# Fitting a minibinder to a Bacillales surface lipoprotein

The binder covered a largely helical face of the host cell surface-exposed lipoprotein from Bacillales, where phenylalanines, tyrosines and methionines lay among acidic and other polar side chains.

Target sequence: MKVPDSHYPKVLTWWGSGTFFTNSTVSQKQAVAMAEQYLSFMAFSKSGLIDQLEFEGFSTEDATYGVENISVDWQEQAVTKAEEYLDFMAFSRQGLIDQLVFEGFSKEHAAYAASQVGL

Starting minibinder, 84 residues: MSKKYSLLKAANFVIRQIVASKKLKELPEGKKEELKKLVEEIFEGGSDKEILKKLKKMNKFLNELPDDFFPEAKKIGKKILEEQ

Modelled complex:
Amino acid sequence: MKVPDSHYPKVLTWWGSGTFFTNSTVSQKQAVAMAEQYLSFMAFSKSGLIDQLEFEGFSTEDATYGVENISVDWQEQAVTKAEEYLDFMAFSRQGLIDQLVFEGFSKEHAAYAASQVGL
Amino acid sequence: MSKKYSLLKAANFVIRQIVASKKLKELPEGKKEELKKLVEEIFEGGSDKEILKKLKKMNKFLNELPDDFFPEAKKIGKKILEEQ
């Protein structure tokens, strides 16, 4: 028998001070909202966005929830970040890949992004 | 407060805000070149002490710019330096 602890991002409370929530707490909803706000004006790796939410004060758990509960193409995020870097300064292919990996993109996504921007 | 991240990762929080900003186009060429050099110095890496020195230079540069230039980068930089 499965208990509600294994796959639930949600809290079920309806006694007294609680309310029924389908899948998330208020803090988790705020983490989703803040992740979406950040992505509206800049690109991130998955781990980099989690790090950013932690910097803003979210627990690791809530920051991870926020980033994992939005629909994001992380490969395209790498391409967008590569474009941001090339608009700012010059890079060799390997230099750009190294910077993208440093920001938390996978080597595969960083290499893809470098190719997409013509390096 | 306790440090939750490496100093190089913290520097990247600042650089990420700068690189994404549309305000880069509004910087005078001399200021933009100065900014590029500061970023390149951070990319060279180094010890935590060396990176902190580079972040202090970056923060000083950012705070000399008008208030609407890189406000989130200024906020992040200030928080990082206060935690050292």

Binder helix 1 ran across the middle of this face, over target Met42, Phe102 and Glu103. Helix 3 met target Phe88 and Met89, while helix 5 leaned on target Phe55. All structures and outcomes here were predicted rather than measured, and real binding may differ.

Each mutant was built on and compared with the template, meaning the best design up to that point. Substitutions always refer to the binder.

## 1. R16H

R16H left predicted affinity about the same. The arginine had touched target Met42 and Phe44 and formed a salt bridge with Glu103, but sat near the positive Lys81. Histidine only rested against Glu103, so relief of repulsion may have offset the lost contacts.

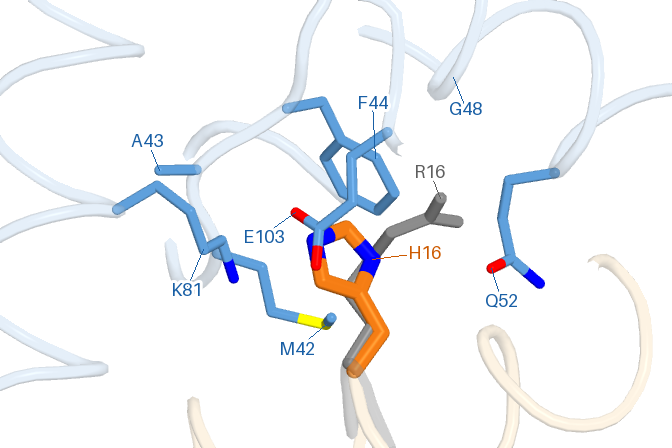
R16H near target Met42, Phe44, Lys81 and Glu103, with the old side chain gray, the new one orange and target residues blue. Each close-up shows one of several predicted models, with close polar atoms joined by dashes; some don't hold up in repeat predictions, and the text doesn't count them.

## 2. K4T

With K4T, predicted affinity hardly moved. This loop lysine had only grazed target Glu54, so little was apparently at stake when threonine made no lasting contact.

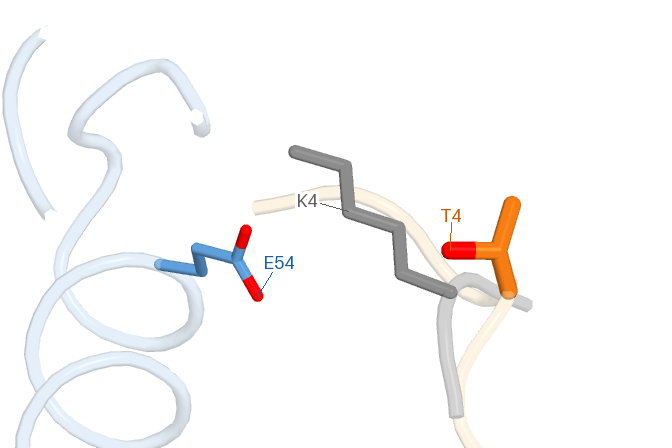
K4T beside target Glu54.

## 3. V19I

Predicted affinity was essentially unchanged by V19I. The helix 1 valine had nestled against target Glu84, Tyr85 and Phe88. Isoleucine, one carbon larger and similarly branched, kept both aromatic partners, though not Glu84.

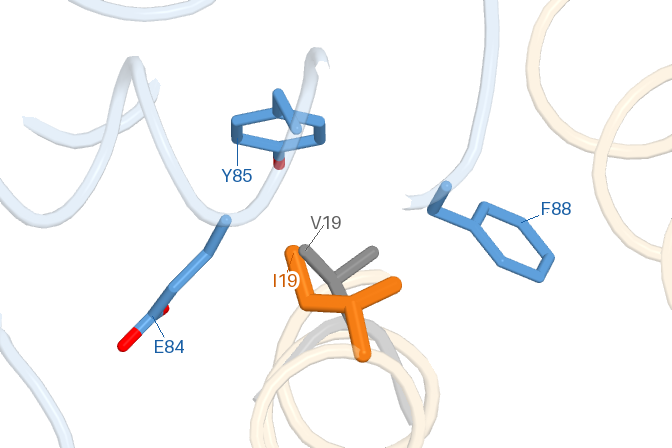
V19I facing target Glu84, Tyr85 and Phe88.

## 4. V19A

V19A gave far lower predicted affinity. The binder could no longer be placed reliably, suggesting that a lone methyl group was too small to fill the space against target Tyr85 and Phe88.

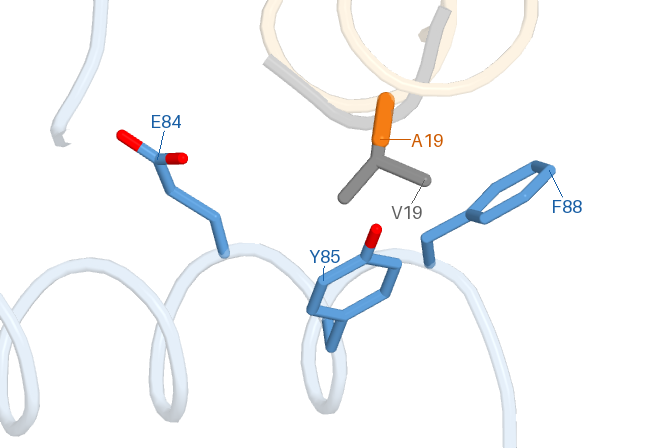
V19A with target Glu84, Tyr85 and Phe88.

## 5. K9M, Q17V, L35F and K79F

Together, K9M, Q17V, L35F and K79F lowered predicted affinity sharply. In the template, binder Lys9 paired with target Asp51, binder Gln17 and Leu35 touched target Met42 and Phe88 respectively, and binder Lys79 hydrogen-bonded to the backbone of target Phe55. The hydrophobic replacements could supply neither lysine's polar interaction, but no dependable complex emerged and no single substitution could be blamed.

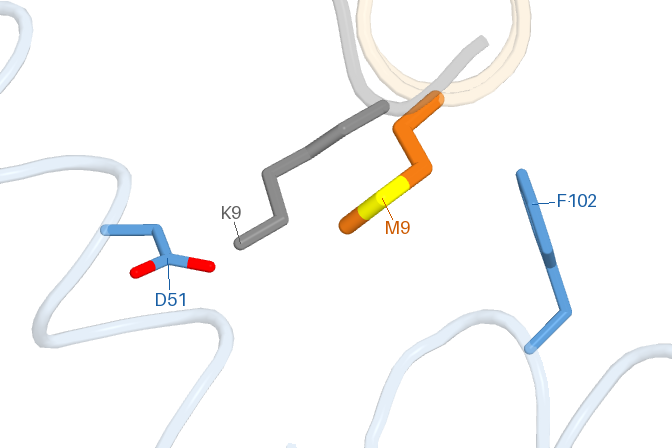
K9M near target Asp51 and Phe102.

## 6. N12F, F13I, R16M and V19I

The helix 1 mutant N12F, F13I, R16M and V19I had lower predicted affinity. Binder Phe12 could not make the asparagine's hydrogen bond to target Gln99, and binder Ile13 lost the ring's contacts with target Asp51 and Phe55. Binder Met16 and Ile19 stayed engaged, making the first two losses plausible, though unproven, causes.

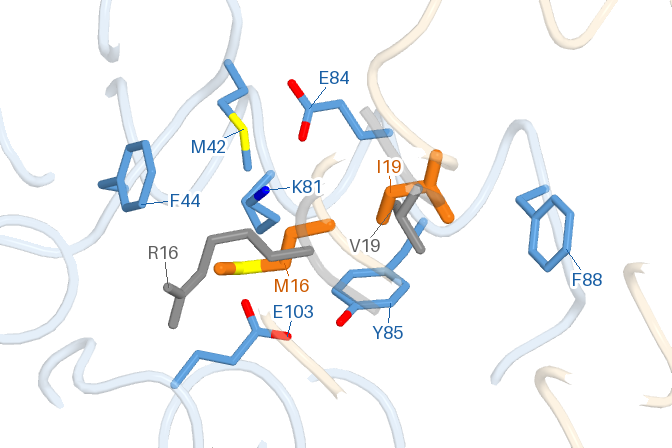
R16M and V19I among target Met42, Lys81, Tyr85, Phe88 and Glu103.

## 7. K4R, K9E, I15P and K32R

Predicted affinity was lower with K4R, K9E, I15P and K32R. Reversing the charge at binder position 9 removed the salt bridge to target Asp51, and proline may have distorted helix 1. Binder Arg4 found no steady partner, while binder Arg32 gained a hydrogen bond to the backbone of target Asp87, evidently too little to compensate.

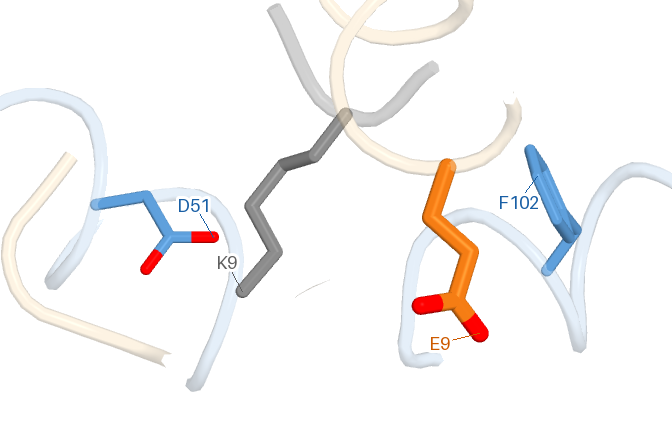
K9E beside target Asp51 and Phe102.

## 8. V39G

V39G lowered predicted affinity. The valine had rested on target Phe88, whereas glycine merely brushed Met89. Removing the side chain probably cost both hydrophobic contact and stability in binder helix 3.

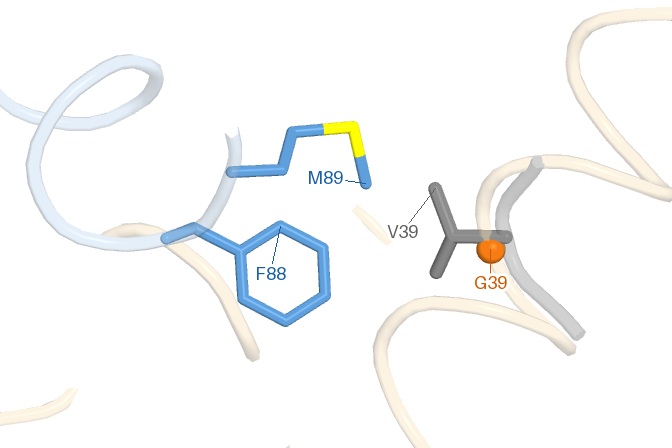
V39G next to target Phe88 and Met89.

## 9. Q17E, V19I, L24M and E40K

Combining Q17E, V19I, L24M and E40K left predicted affinity much lower. The original residues had covered target Met42, Tyr85, Phe88 and Met89, but the mutant had no trustworthy placement from which to read a cause. V19I had been tolerated alone, which pointed toward the other substitutions or their combination.

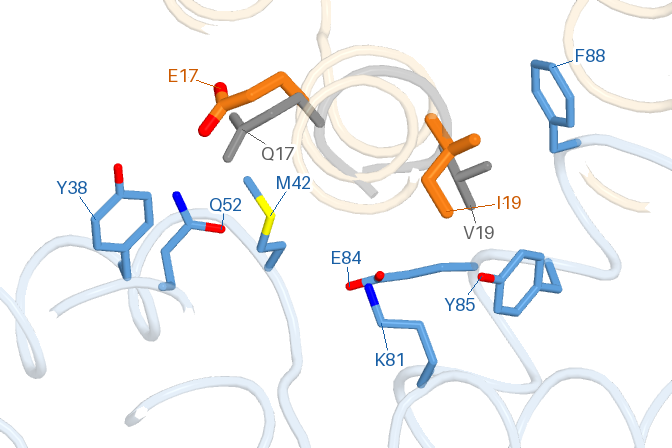
V19I and Q17E near target Met42, Gln52, Tyr85 and Phe88.

## 10. R16Q

R16Q gave higher predicted affinity, and this mutant became the template. Glutamine gave up the salt bridge and the contacts with target Met42 and Phe44, but still touched Glu103 without bringing a positive charge near Lys81. Histidine had also removed that repulsion, with no gain, so the amide's shape or polarity probably mattered too. Elsewhere, binder Val39 picked up target Met89, and binder Val19 let go of target Glu84.

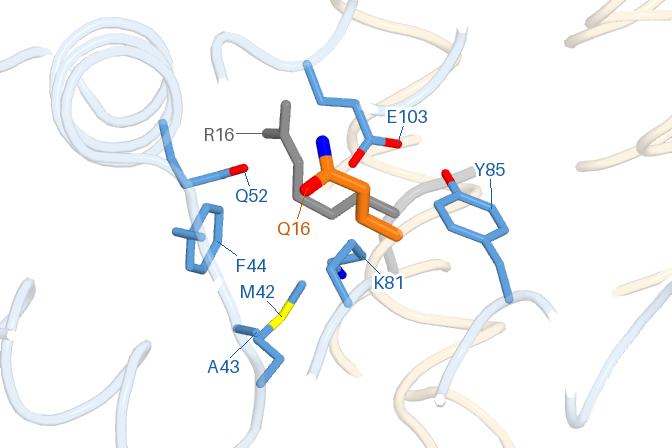
R16Q among target Met42, Phe44, Lys81 and Glu103.

## 11. E83K

E83K made no appreciable difference to predicted affinity. Neither side chain at this helix 5 position engaged the target consistently.

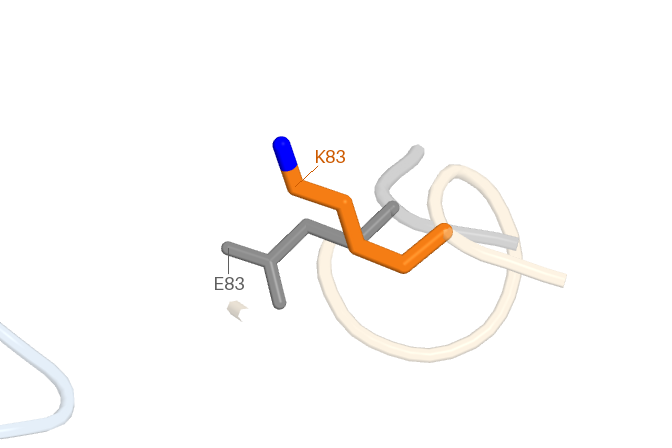
E83K, with no target residue close enough to draw.

## 12. K9R, N12Y, K36D and K79R

Far lower predicted affinity followed from K9R, N12Y, K36D and K79R. The binder settled differently: its residues 9 and 12 left target Phe102 for the region around Phe41, and its residue 79 moved from target Phe55 to Met89 and Ala90. Binder Asp36 lacked the lysine's contact with target Phe88. The new contacts seemed a poor exchange for the original arrangement.

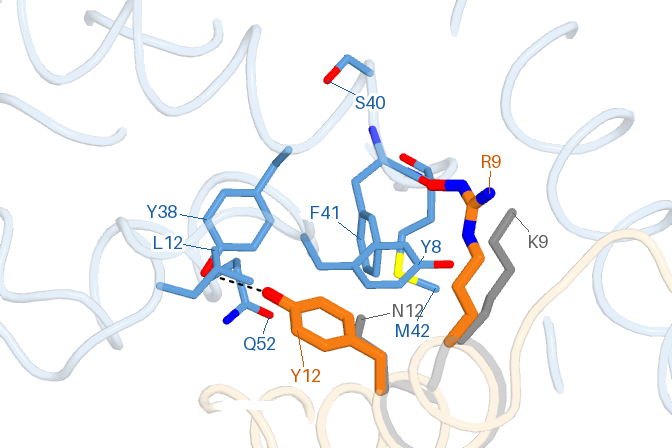
N12Y and K9R near target Tyr38, Phe41 and Met42, with the old binder superimposed on the new pose.

## 13. V19T

Predicted affinity came out lower for V19T. Threonine, close to valine in shape, still touched target Tyr85 and Phe88. The likely cost was placing a hydroxyl against rings better suited to a methyl group.

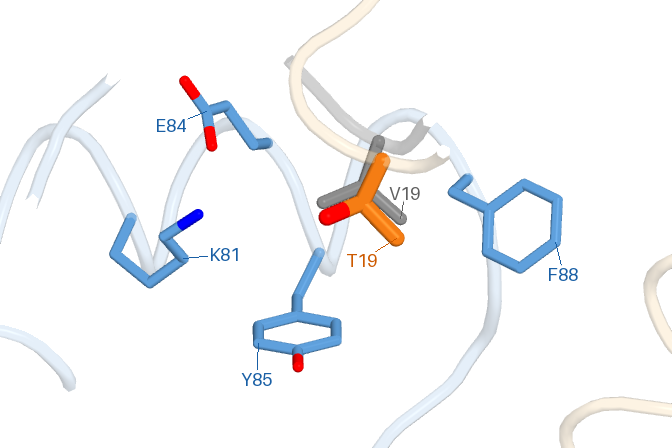
V19T facing target Lys81, Glu84, Tyr85 and Phe88.

## 14. M1Q

The M1Q mutant roughly matched the template in predicted affinity. The terminal methionine had no regular partner, and glutamine only skimmed target Phe58.

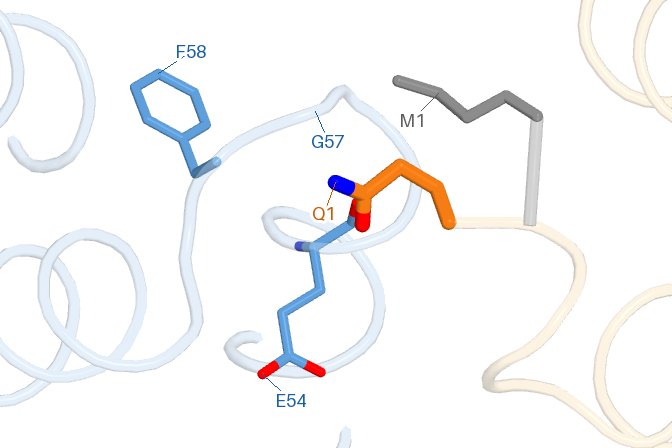
M1Q near target Glu54, Gly57 and Phe58, with the old binder overlaid on the new pose.

## 15. L8R

Predicted affinity was higher with L8R, which joined R16Q in the template. Like leucine, the helix 1 arginine lay against target Phe102, and binder Gln16 now hydrogen-bonded to target Lys81. That bond, or a favorable meeting of cation and aromatic ring, may have contributed.

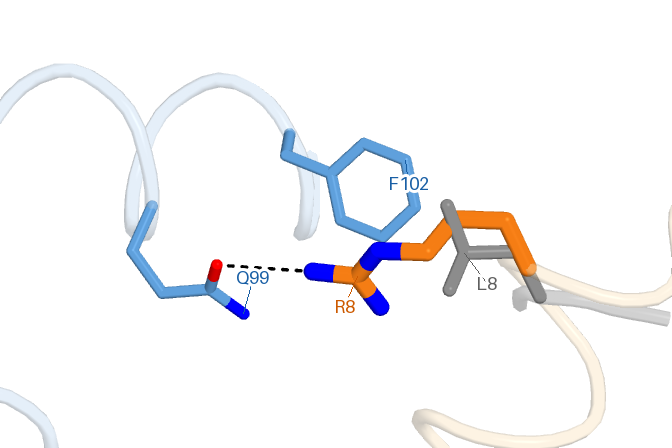
L8R beside target Gln99 and Phe102.

## 16. L35F

L35F made predicted affinity far lower. Both side chains reached target Phe88 from helix 3, so the contacts did not explain the drop. The bulkier ring may have crowded its neighbors, which would also fit mutant 5.

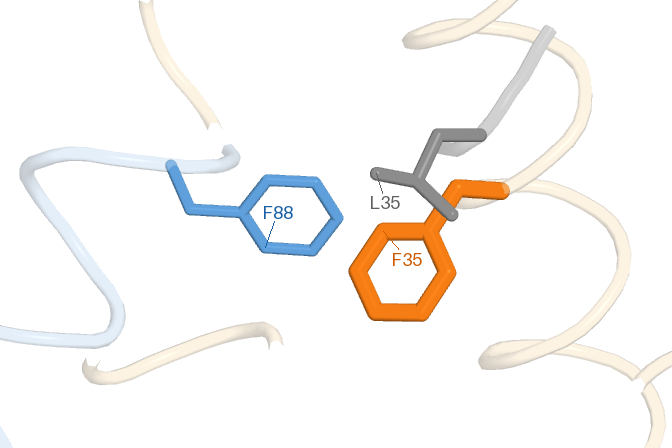
L35F against target Phe88.

## 17. V19I, E40K, F43M and E64K

V19I, E40K, F43M and E64K together gave higher predicted affinity, and all four entered the template. Binder Ile19 reached target Glu84 as well as Tyr85 and Phe88, and binder Lys40 stayed on target Met89. Binder Met43 kept target Phe91 and Gln99 but released Tyr85 and Met89, while binder Lys64 made no stable contact.

Added positive charge may have suited the acidic target. However, V19I had been neutral alone and had also accompanied E40K in mutant 9, so the gain could be credited only to the set.

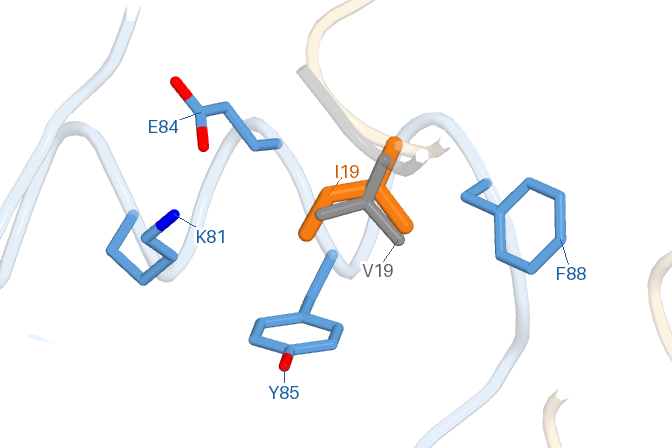
V19I with target Lys81, Glu84, Tyr85 and Phe88.

## 18. Y5P, A10E, I18Y and I76M

With Y5P, A10E, I18Y and I76M, predicted affinity was much lower. Binder Pro5 lost the tyrosine's contact with target Phe55. Binder Glu10 and Met76 still touched that ring, although the glutamate brought negative charge to an already acidic region. Binder Tyr18, like the isoleucine before it, only grazed target Phe88. Binder Gln17 and Leu35 also slipped off target Met42 and Phe88 respectively, suggesting a disturbance across the interface.

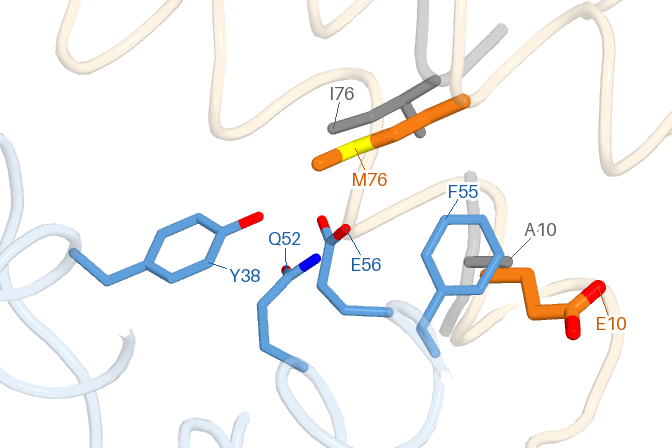
I76M and A10E near target Tyr38, Gln52, Phe55 and Glu56.

## The best design and what the target favored

Mutant 17 was the best overall, carrying L8R, R16Q, V19I, E40K, F43M and E64K. Its predicted affinity was far higher than that of the starting design, and its interface was modelled with confidence.

Final sequence: MSKKYSLRKAANFVIQQIIASKKLKELPEGKKEELKKLVKEIMEGGSDKEILKKLKKMNKFLNKLPDDFFPEAKKIGKKILEEQ

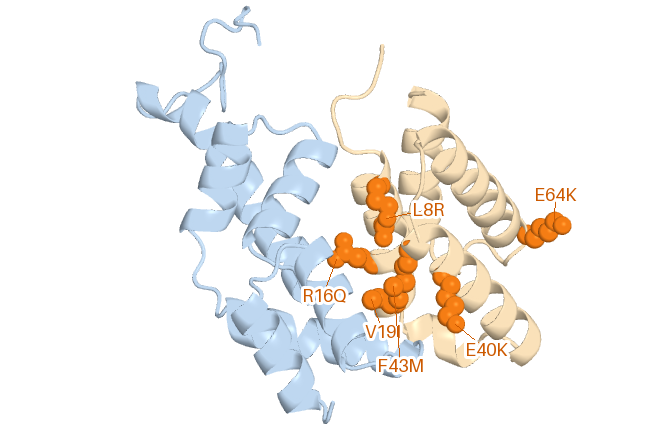
The final complex, with the target pale blue, the binder pale orange and side chains that differ from the start as orange spheres.

The predictions favored closely fitted aliphatic side chains around target Tyr85 and Phe88: valine or isoleucine at binder position 19, leucine at 35 and valine at 39. Alanine or threonine at 19, phenylalanine at 35 and glycine at 39 were the choices to avoid. Target Phe55 was surrounded by binder Tyr5, Ala10, Phe13, Ile76, Lys79 and Ile80, and every mutant altering that cluster had lower predicted affinity, although none tested a member alone.

Along binder helix 1, the predictions preferred arginine at 8 against target Phe102 and neutral glutamine at 16 near target Lys81. The best design also kept binder Lys9 paired with target Asp51 and binder Asn12 hydrogen-bonded to target Gln99 and Glu103. Binder Lys40 and Met43 were favored only as part of a group, and single substitutions near the chain ends offered little. Overall, the models favored snug packing on the target's aromatic rings, with polar side chains matched to the charges between them.